The target is the ascorbate-specific PTS system EIIA component from Mycoplasmoidales.

Target sequence: MEKDLIKISEQKLNWIDALKEGVQLLENKKYCQMTYADSIIDATNKYGPYYVIAPLLALAHALPQENVSKVGLSLVVYKNIVNFSDKTEHQVKLLFTLCTTRPNDHIDMLQKFVTVFNENKNLTSQIINATTVDEIHQLLKEI

Starting nanobody, numbered sequentially rather than by an antibody scheme: EVQLVESGGGLVQAGGSLRLSCVASGISSGRVDMAWYRQPPGNERDWVATIIGDFINYADSVKGRFTVSRDNAKNTLYLQMNSLEPEDTATYYCWDISEEIWGQGTLVTVSS

Co-folded model of the target and the binder:
Amino acid sequence: MEKDLIKISEQKLNWIDALKEGVQLLENKKYCQMTYADSIIDATNKYGPYYVIAPLLALAHALPQENVSKVGLSLVVYKNIVNFSDKTEHQVKLLFTLCTTRPNDHIDMLQKFVTVFNENKNLTSQIINATTVDEIHQLLKEI
Amino acid sequence: EVQLVESGGGLVQAGGSLRLSCVASGISSGRVDMAWYRQPPGNERDWVATIIGDFINYADSVKGRFTVSRDNAKNTLYLQMNSLEPEDTATYYCWDISEEIWGQGTLVTVSS
């Protein structure tokens, strides 16, 4: 995972602005257009925040359209909880954003992501407690 | 061509249990990205659980009563529903997050 795709944020954001921030990291490196954030927002409005996959952990993604140029993954670590709904099970501090060009590409990335977090049970808490991007980058070097 | 088929629904009294199955066809084993939803009569589909690999997140309304499991050899996702309440009455759907593919649904009716 590239260091430039990792950010620590002290802002208090709603889920729409948090998704835009995660996609902005990817757009800055030309992985996708900002309209990819609209794709995720539209999917969230239609299906709910399906991408909140564990306590405080989200892997935001949507089906790719012409707005994704290459496979990418960004992370924003929020010091302030982002509420993806009124429900506590949708509170997030680790917002990963995945963009892919084809459906099979994101299956491969999801499997790798799950393997790393399953093999390192403390990884979520270690990232939340990290104070620098360099520290987070080291924790995520297998991704 | 991927198809998802839910089964195991039916009529059950409050306090009872059911196990739903979702069988995937046209997909190799190793599915990692699935969800269960339900649609109460006359209402929108409502999220029940998300399953990515070993990560499982449940809606608070079902946590402790519903359990997701899977059998990758059979390409089957299960929803074990215990301590059923009339409010659990709905058509239950499995959903492939990656492909945005829904099954036909299986109706669960919980009588008081």

However plausible they look, all structures and binding effects here are predictions, not measurements.

## Variant 1: F55L and N57K

Both mutations are in the nanobody's CDR2. F55 rests against target I53 and F117, while N57 hydrogen-bonds to the backbone of target V52 and touches target I53.

The pair is predicted to be harmful compared with the starting design, which is our reference. No reliable binding pose emerges. The smaller leucine, the long charged lysine or their combination could be responsible.

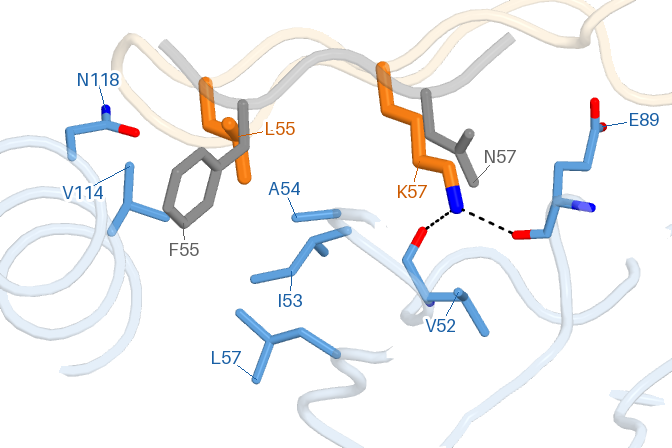
F55L and N57K near target V52, I53 and V114, with old side chains in gray, new ones in orange and target residues in blue. The close-ups each come from a single predicted structure, whose polar contacts are dashed; the text counts only contacts that most of the models share.

## Variant 2: V32L

V32, in CDR1, lies against L110 and Q111 on a target helix.

Swapping in leucine is expected to hurt, and the nanobody's placement becomes uncertain. Both residues are hydrophobic, so the trouble may be shape: leucine is longer and branches farther from the backbone.

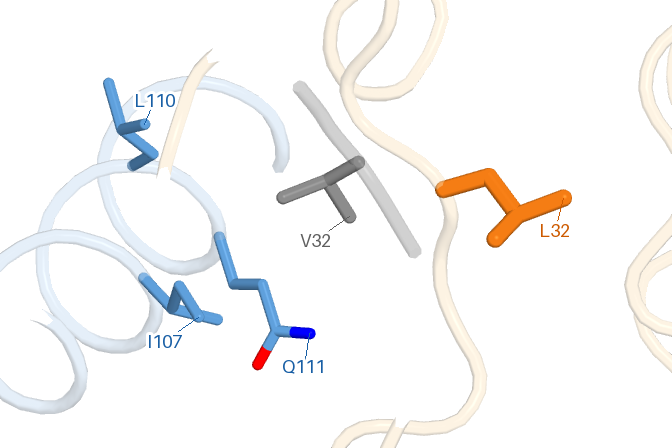
V32L overlaid on the reference pose, beside target I107, L110 and Q111.

## Variant 3: N57Y

Here the only mutation replaces N57, the CDR2 residue that bonds to target V52's backbone and touches target I53.

Tyrosine is predicted to be harmful, with no dependable pose to inspect. Perhaps, with these neighbors in the loop, the ring cannot settle well enough to repay the loss of asparagine's hydrogen bond.

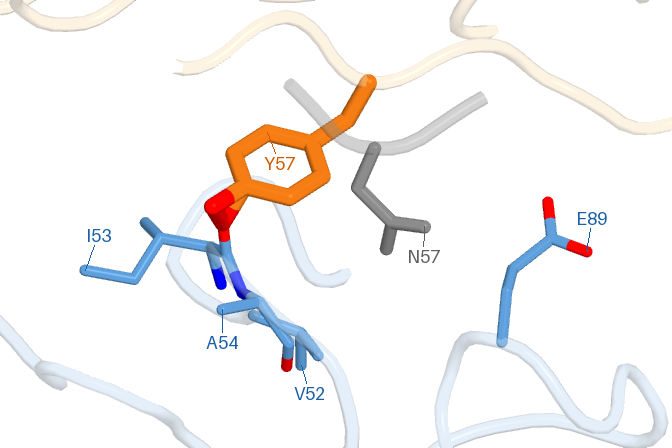
N57Y with target V52, I53, A54 and E89.

## Variant 4: V32N and I52L

CDR1's V32 contacts target L110 and Q111, and CDR2's I52 contacts target I53 and V114.

Together, these mutations are expected to hurt. The complex is too uncertain to interpret. A polar asparagine may be a poor partner for target L110, but the leucine's effect cannot be separated out.

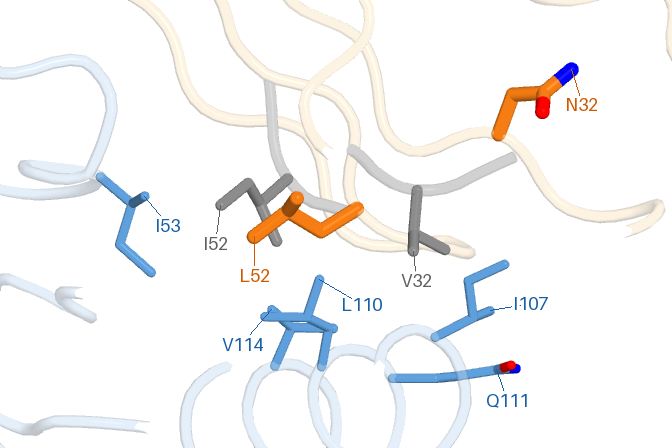
V32N and I52L near target I53, L110, Q111 and V114.

## Variant 5: N57W and I97S

This variant changes N57, with its bond to target V52, and CDR3's I97, which leans on target Y50.

The prediction is that the combination is harmful, and it gives no trustworthy pose. Tryptophan adds considerable bulk, while serine removes hydrophobic surface beside a target aromatic ring. Either might matter.

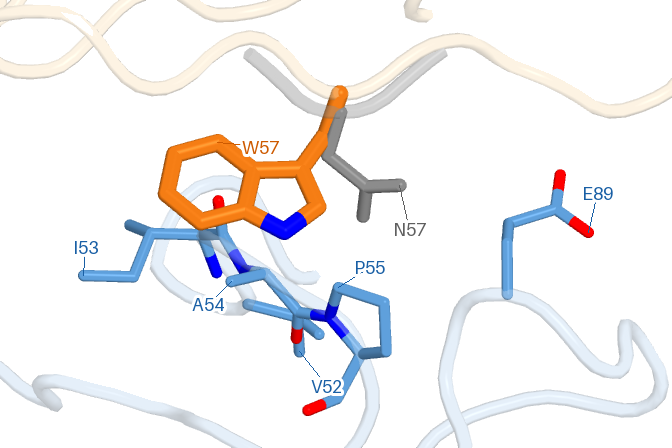
N57W overlaid on the reference pose, with target V52, I53, A54, P55 and E89.

## Variant 6: D54S

D54, in CDR2, touches target N118 and hydrogen-bonds to it.

Serine is expected to help, so D54S is carried forward as the new reference. S54 keeps the bond to N118. Elsewhere, the nanobody's F55 gains contact with target L57 and F113, and its D33 bonds to target H106. The nanobody's V32 loses target Q111, and its W47 loses target E89 and H90.

A small neutral hydroxyl probably satisfies N118 without the cost of stripping water from a carboxylate, and may let CDR2 sit closer to the hydrophobic surface.

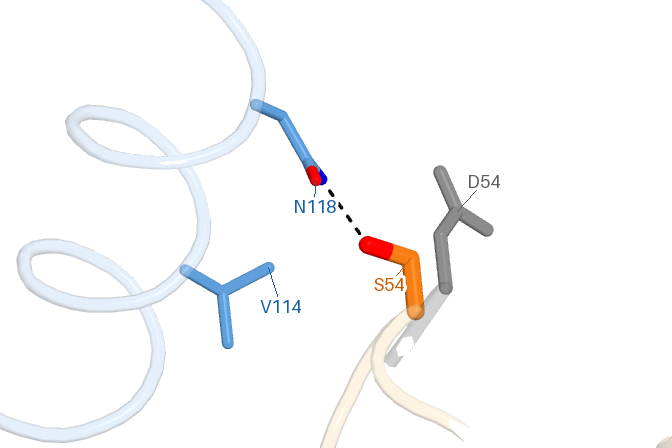
D54S beside target V114 and N118.

## Variant 7: F55S

In this reference, CDR2's F55 sits among target I53, L57, F113, V114 and F117.

Cutting it down to serine is expected to hurt badly, and no convincing pose remains. These neighbors are all nonpolar, so a small hydroxyl likely leaves them uncovered while finding few hydrogen-bond partners.

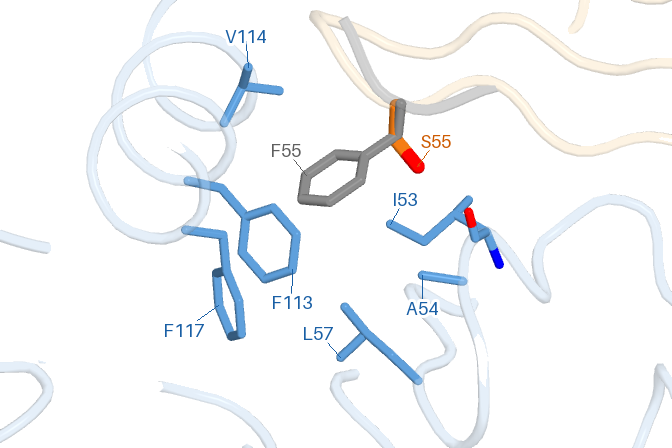
F55S overlaid on the reference pose, among target I53, L57, F113, V114 and F117.

## Variant 8: N57Y and E100Y

Tyrosines replace N57, still bonded to target V52's backbone, and CDR3's E100, which now rests on target L63.

This is predicted to be very harmful, leaving the binding mode unresolved. N57Y was already unfavorable in the starting design, but this pair cannot tell us how much each ring contributes.

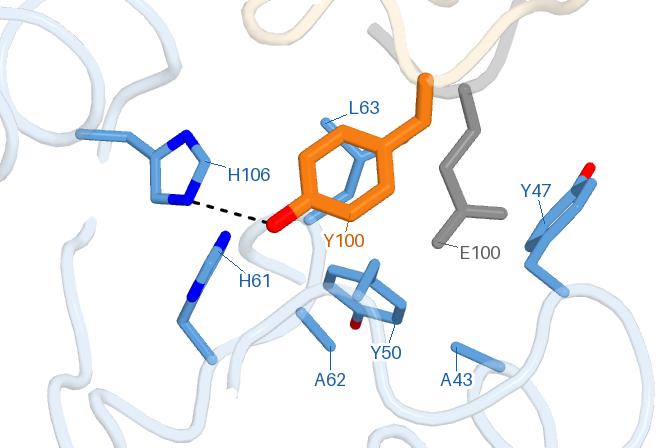
E100Y with target Y47, Y50, H61, L63 and H106.

## Variant 9: E100Y

Now E100, the CDR3 neighbor of target L63, changes by itself.

The single mutation is expected to hurt a great deal, again without a reliable pose. E100Y therefore needs no second mutation to do damage. The ring may be too bulky here, or the negative charge may matter, but the glutamate's modest contact doesn't explain so large an effect.

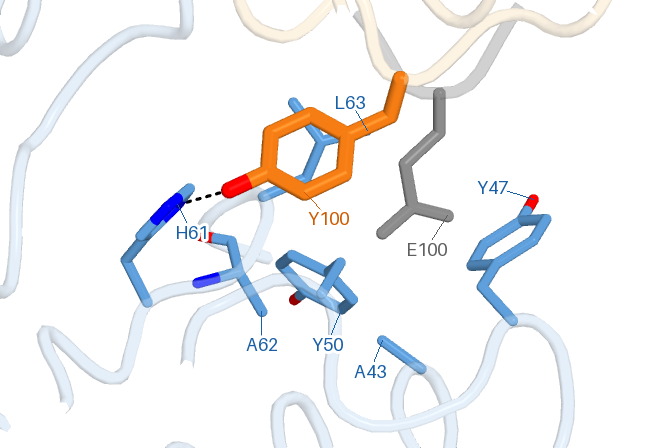
E100Y near target A43, Y47, Y50, A62 and L63.

## Variant 10: G53Y

CDR2's G53 has no side chain and only grazes target V114.

Adding tyrosine is predicted to be harmless but no improvement, so the reference keeps its glycine. The new ring lies against target Q111 and V114, while the nanobody's S54 loses its bond to target N118. There is evidently room for a large residue, though the gain and loss may cancel.

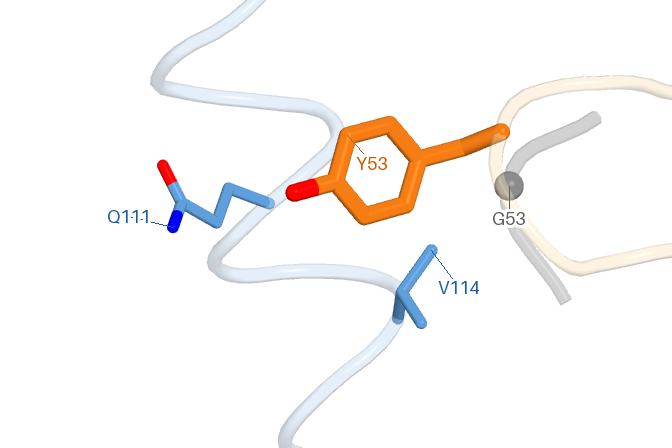
G53Y beside target Q111 and V114.

## Variant 11: F55H, N57D and I97Y

F55 covers the target's nonpolar patch around F113 and V114, and N57 bonds to target V52. In CDR3, I97 contacts target Y50 and H61.

The three mutations are predicted to be strongly harmful, and the nanobody cannot be placed with confidence. Histidine is more polar than phenylalanine, aspartate lacks asparagine's hydrogen-bond donor, and tyrosine may crowd the target's rings. None can be singled out.

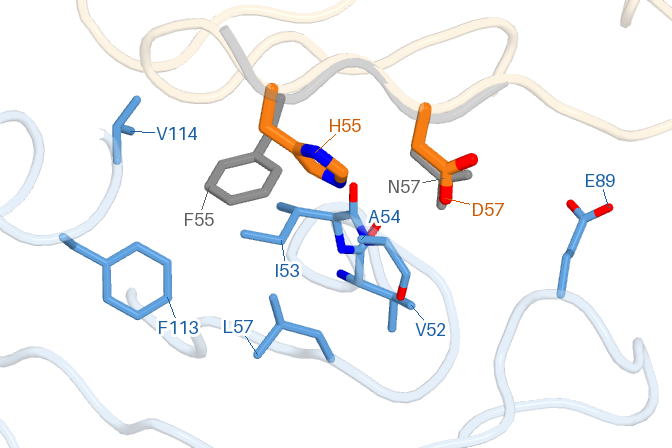
F55H and N57D overlaid on the reference pose, near target V52, I53, E89, F113 and V114.

## Variant 12: D33P

D33, in CDR1, hydrogen-bonds to target H61 and H106.

Proline is expected to hurt. P33 touches target L110 but cannot make those bonds. The nanobody's T50 also loses its bond to target Y50's backbone, and its F55 loses target L57 and F113.

There are gains: the nanobody's R31 forms a salt bridge with target D108, and its I52 reaches target V114. These apparently don't make up for removing a carboxylate suited to histidines, and proline may also distort the backbone.

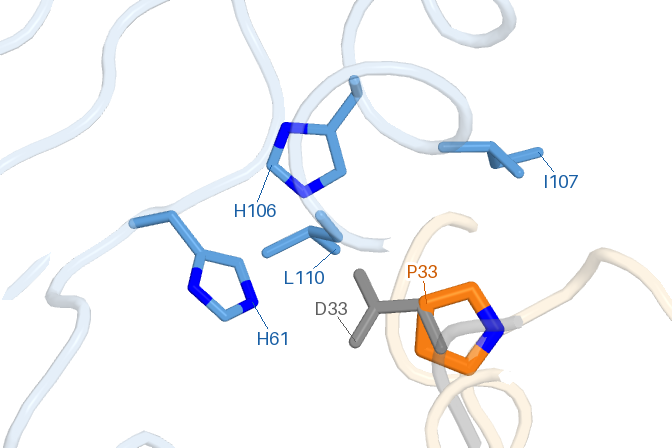
D33P with target H61, H106, I107 and L110.

## Variant 13: S54R, I97D and S98R

CDR2's S54 bonds to target N118. In CDR3, I97 contacts target Y50 and H61, and S98 touches target P103.

Introducing all three charges is expected to hurt severely, and no credible pose results. Aspartate may be costly to bury against the target's rings, and the arginines may not fit where serines sat. Their individual effects are unknown.

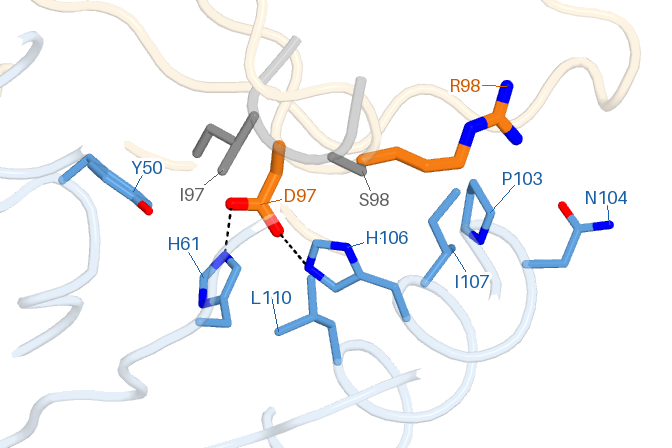
I97D and S98R near target Y50, H61, P103, N104 and H106.

## Variant 14: I52L and G53Y

These positions are adjacent in CDR2. I52 rests on target I53 and L110, while G53 just brushes target V114.

The pair is predicted to be helpful and joins D54S in the reference. L52 keeps the same partners, and Y53 spreads across target L110, Q111 and V114. The nanobody's framework gains contacts too, from W47 to target E89 and from D60 to target T88. Its D33 loses the bond to target H106, and its S98 leaves target P103.

G53Y alone made no difference, so leucine seems to tip the balance, perhaps by letting the ring lie better along the helix. I52L is never tested alone, so it may need the tyrosine.

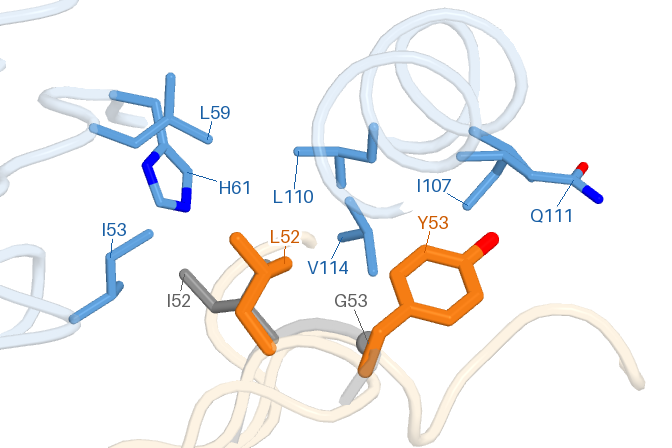
I52L and G53Y with target I53, I107, L110, Q111 and V114.

## Variant 15: F55L, N57Y and E99R

F55 now contacts target I53, A54, L57, F113, V114 and F117. N57 still bonds to target V52's backbone and touches target I53, and CDR3's E99 bonds to target N104.

This combination is expected to help, and all three mutations enter the reference. L55 touches only target V114, but Y57 lies along the target loop of V52, I53, A54 and P55. It also contacts target E89 and bonds to its backbone. R99 keeps the bond to N104. The nanobody's L52 trades target I53 for V114, and its D60 loses target T88.

F55L and N57Y each appeared in unfavorable variants earlier, so context matters. A smaller residue at nanobody position 55 may make room for Y57, although E99R or the previously retained mutations could also be responsible.

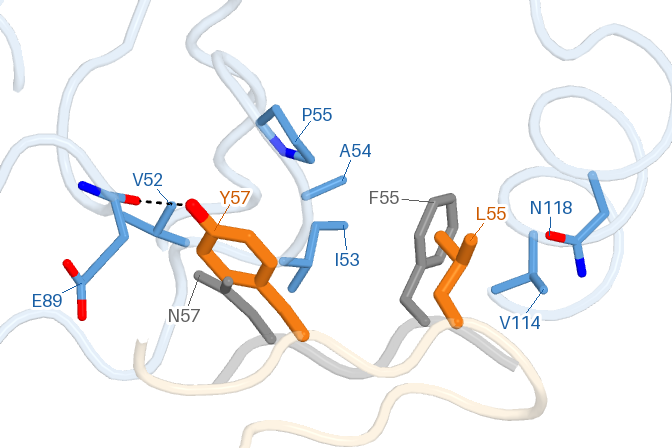
F55L and N57Y near target V52, I53, A54, P55, E89 and V114.

## Variant 16: D33Q and E100Y

CDR1's D33 touches and bonds to target H61, while CDR3's E100 rests on target L63.

Changing both is predicted to be highly harmful. The pose shifts, and Q33 makes only glancing contacts, with no bond to H61. Y100 does reach target Y50, A62 and L63. However, the nanobody's T50 and Y53 lose their bonds to the backbones of target Y50 and I107, and its W47 loses target H90.

The added ring may push the nanobody out of position, which would fit E100Y's earlier result, though D33Q could contribute.

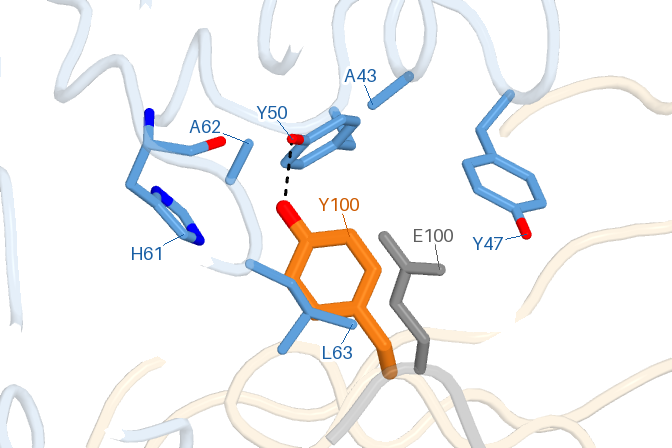
E100Y among target Y47, Y50, H61, A62 and L63.

## Variant 17: R31T and D33Q

Both sites are in CDR1. R31 has no consistent target contact, whereas D33 bonds to target H61.

The pair is expected to hurt greatly, and no reliable pose is found. D33Q is the likelier cause, since a longer, neutral side chain may miss the histidine. It is never isolated, though, and R31T could affect the loop's shape.

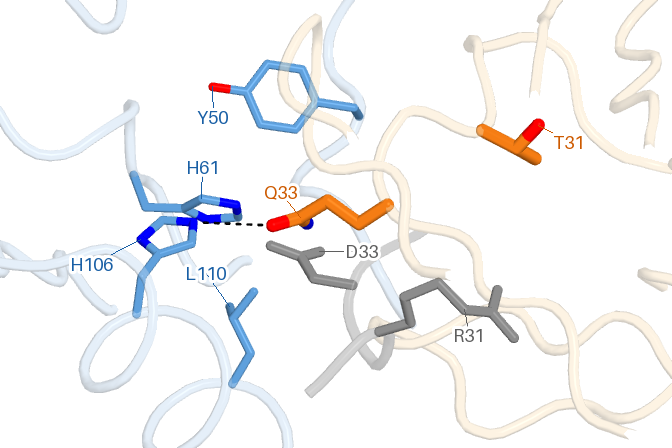
R31T and D33Q with target Y50, H61, H106 and L110.

## The resulting design

The best design is variant 15, carrying I52L, G53Y, D54S, F55L, N57Y and E99R. It is predicted to bind far better than the starting nanobody, with a confidently modelled interface.

Final sequence: EVQLVESGGGLVQAGGSLRLSCVASGISSGRVDMAWYRQPPGNERDWVATILYSLIYYADSVKGRFTVSRDNAKNTLYLQMNSLEPEDTATYYCWDISREIWGQGTLVTVSS

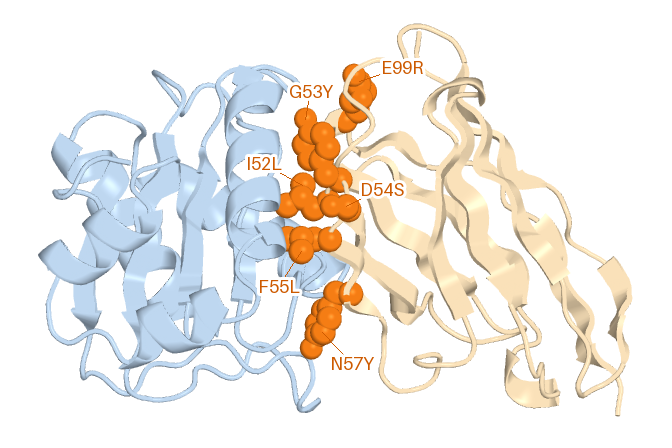
The whole final complex, with the target in pale blue, the nanobody in pale orange and side chains that differ from the start as orange spheres.

## What this target wants

The predictions favor hydrophobic coverage of the target helix around L110, F113 and V114. The nanobody supplies this with L52, Y53 and L55, while its small, neutral S54 bonds to target N118. Nanobody position 55 should stay nonpolar. Tyrosine at its position 57 covers the target's V52–P55 loop and reaches target E89, but is favored only alongside the other retained mutations.

They also favor keeping the nanobody's D33 against target H61, its hydrophobic I97 against target Y50 and H61, and its E100 beside target L63. Its polar S98 and R99 bond to target H106 and N104. Several untested nanobody residues complete the interface: Y37, W95 and W102 meet target Y47, T50 bonds to target Y50's backbone, and W47 and D60 meet target E89.

On the nanobody, the clearest mutations to avoid are F55S and E100Y, followed by V32L and D33P. D33Q and replacements of I97 look risky, although they appear only in combinations. Extra contacts alone do not guarantee better predicted binding, and neighboring CDR2 mutations are best judged together.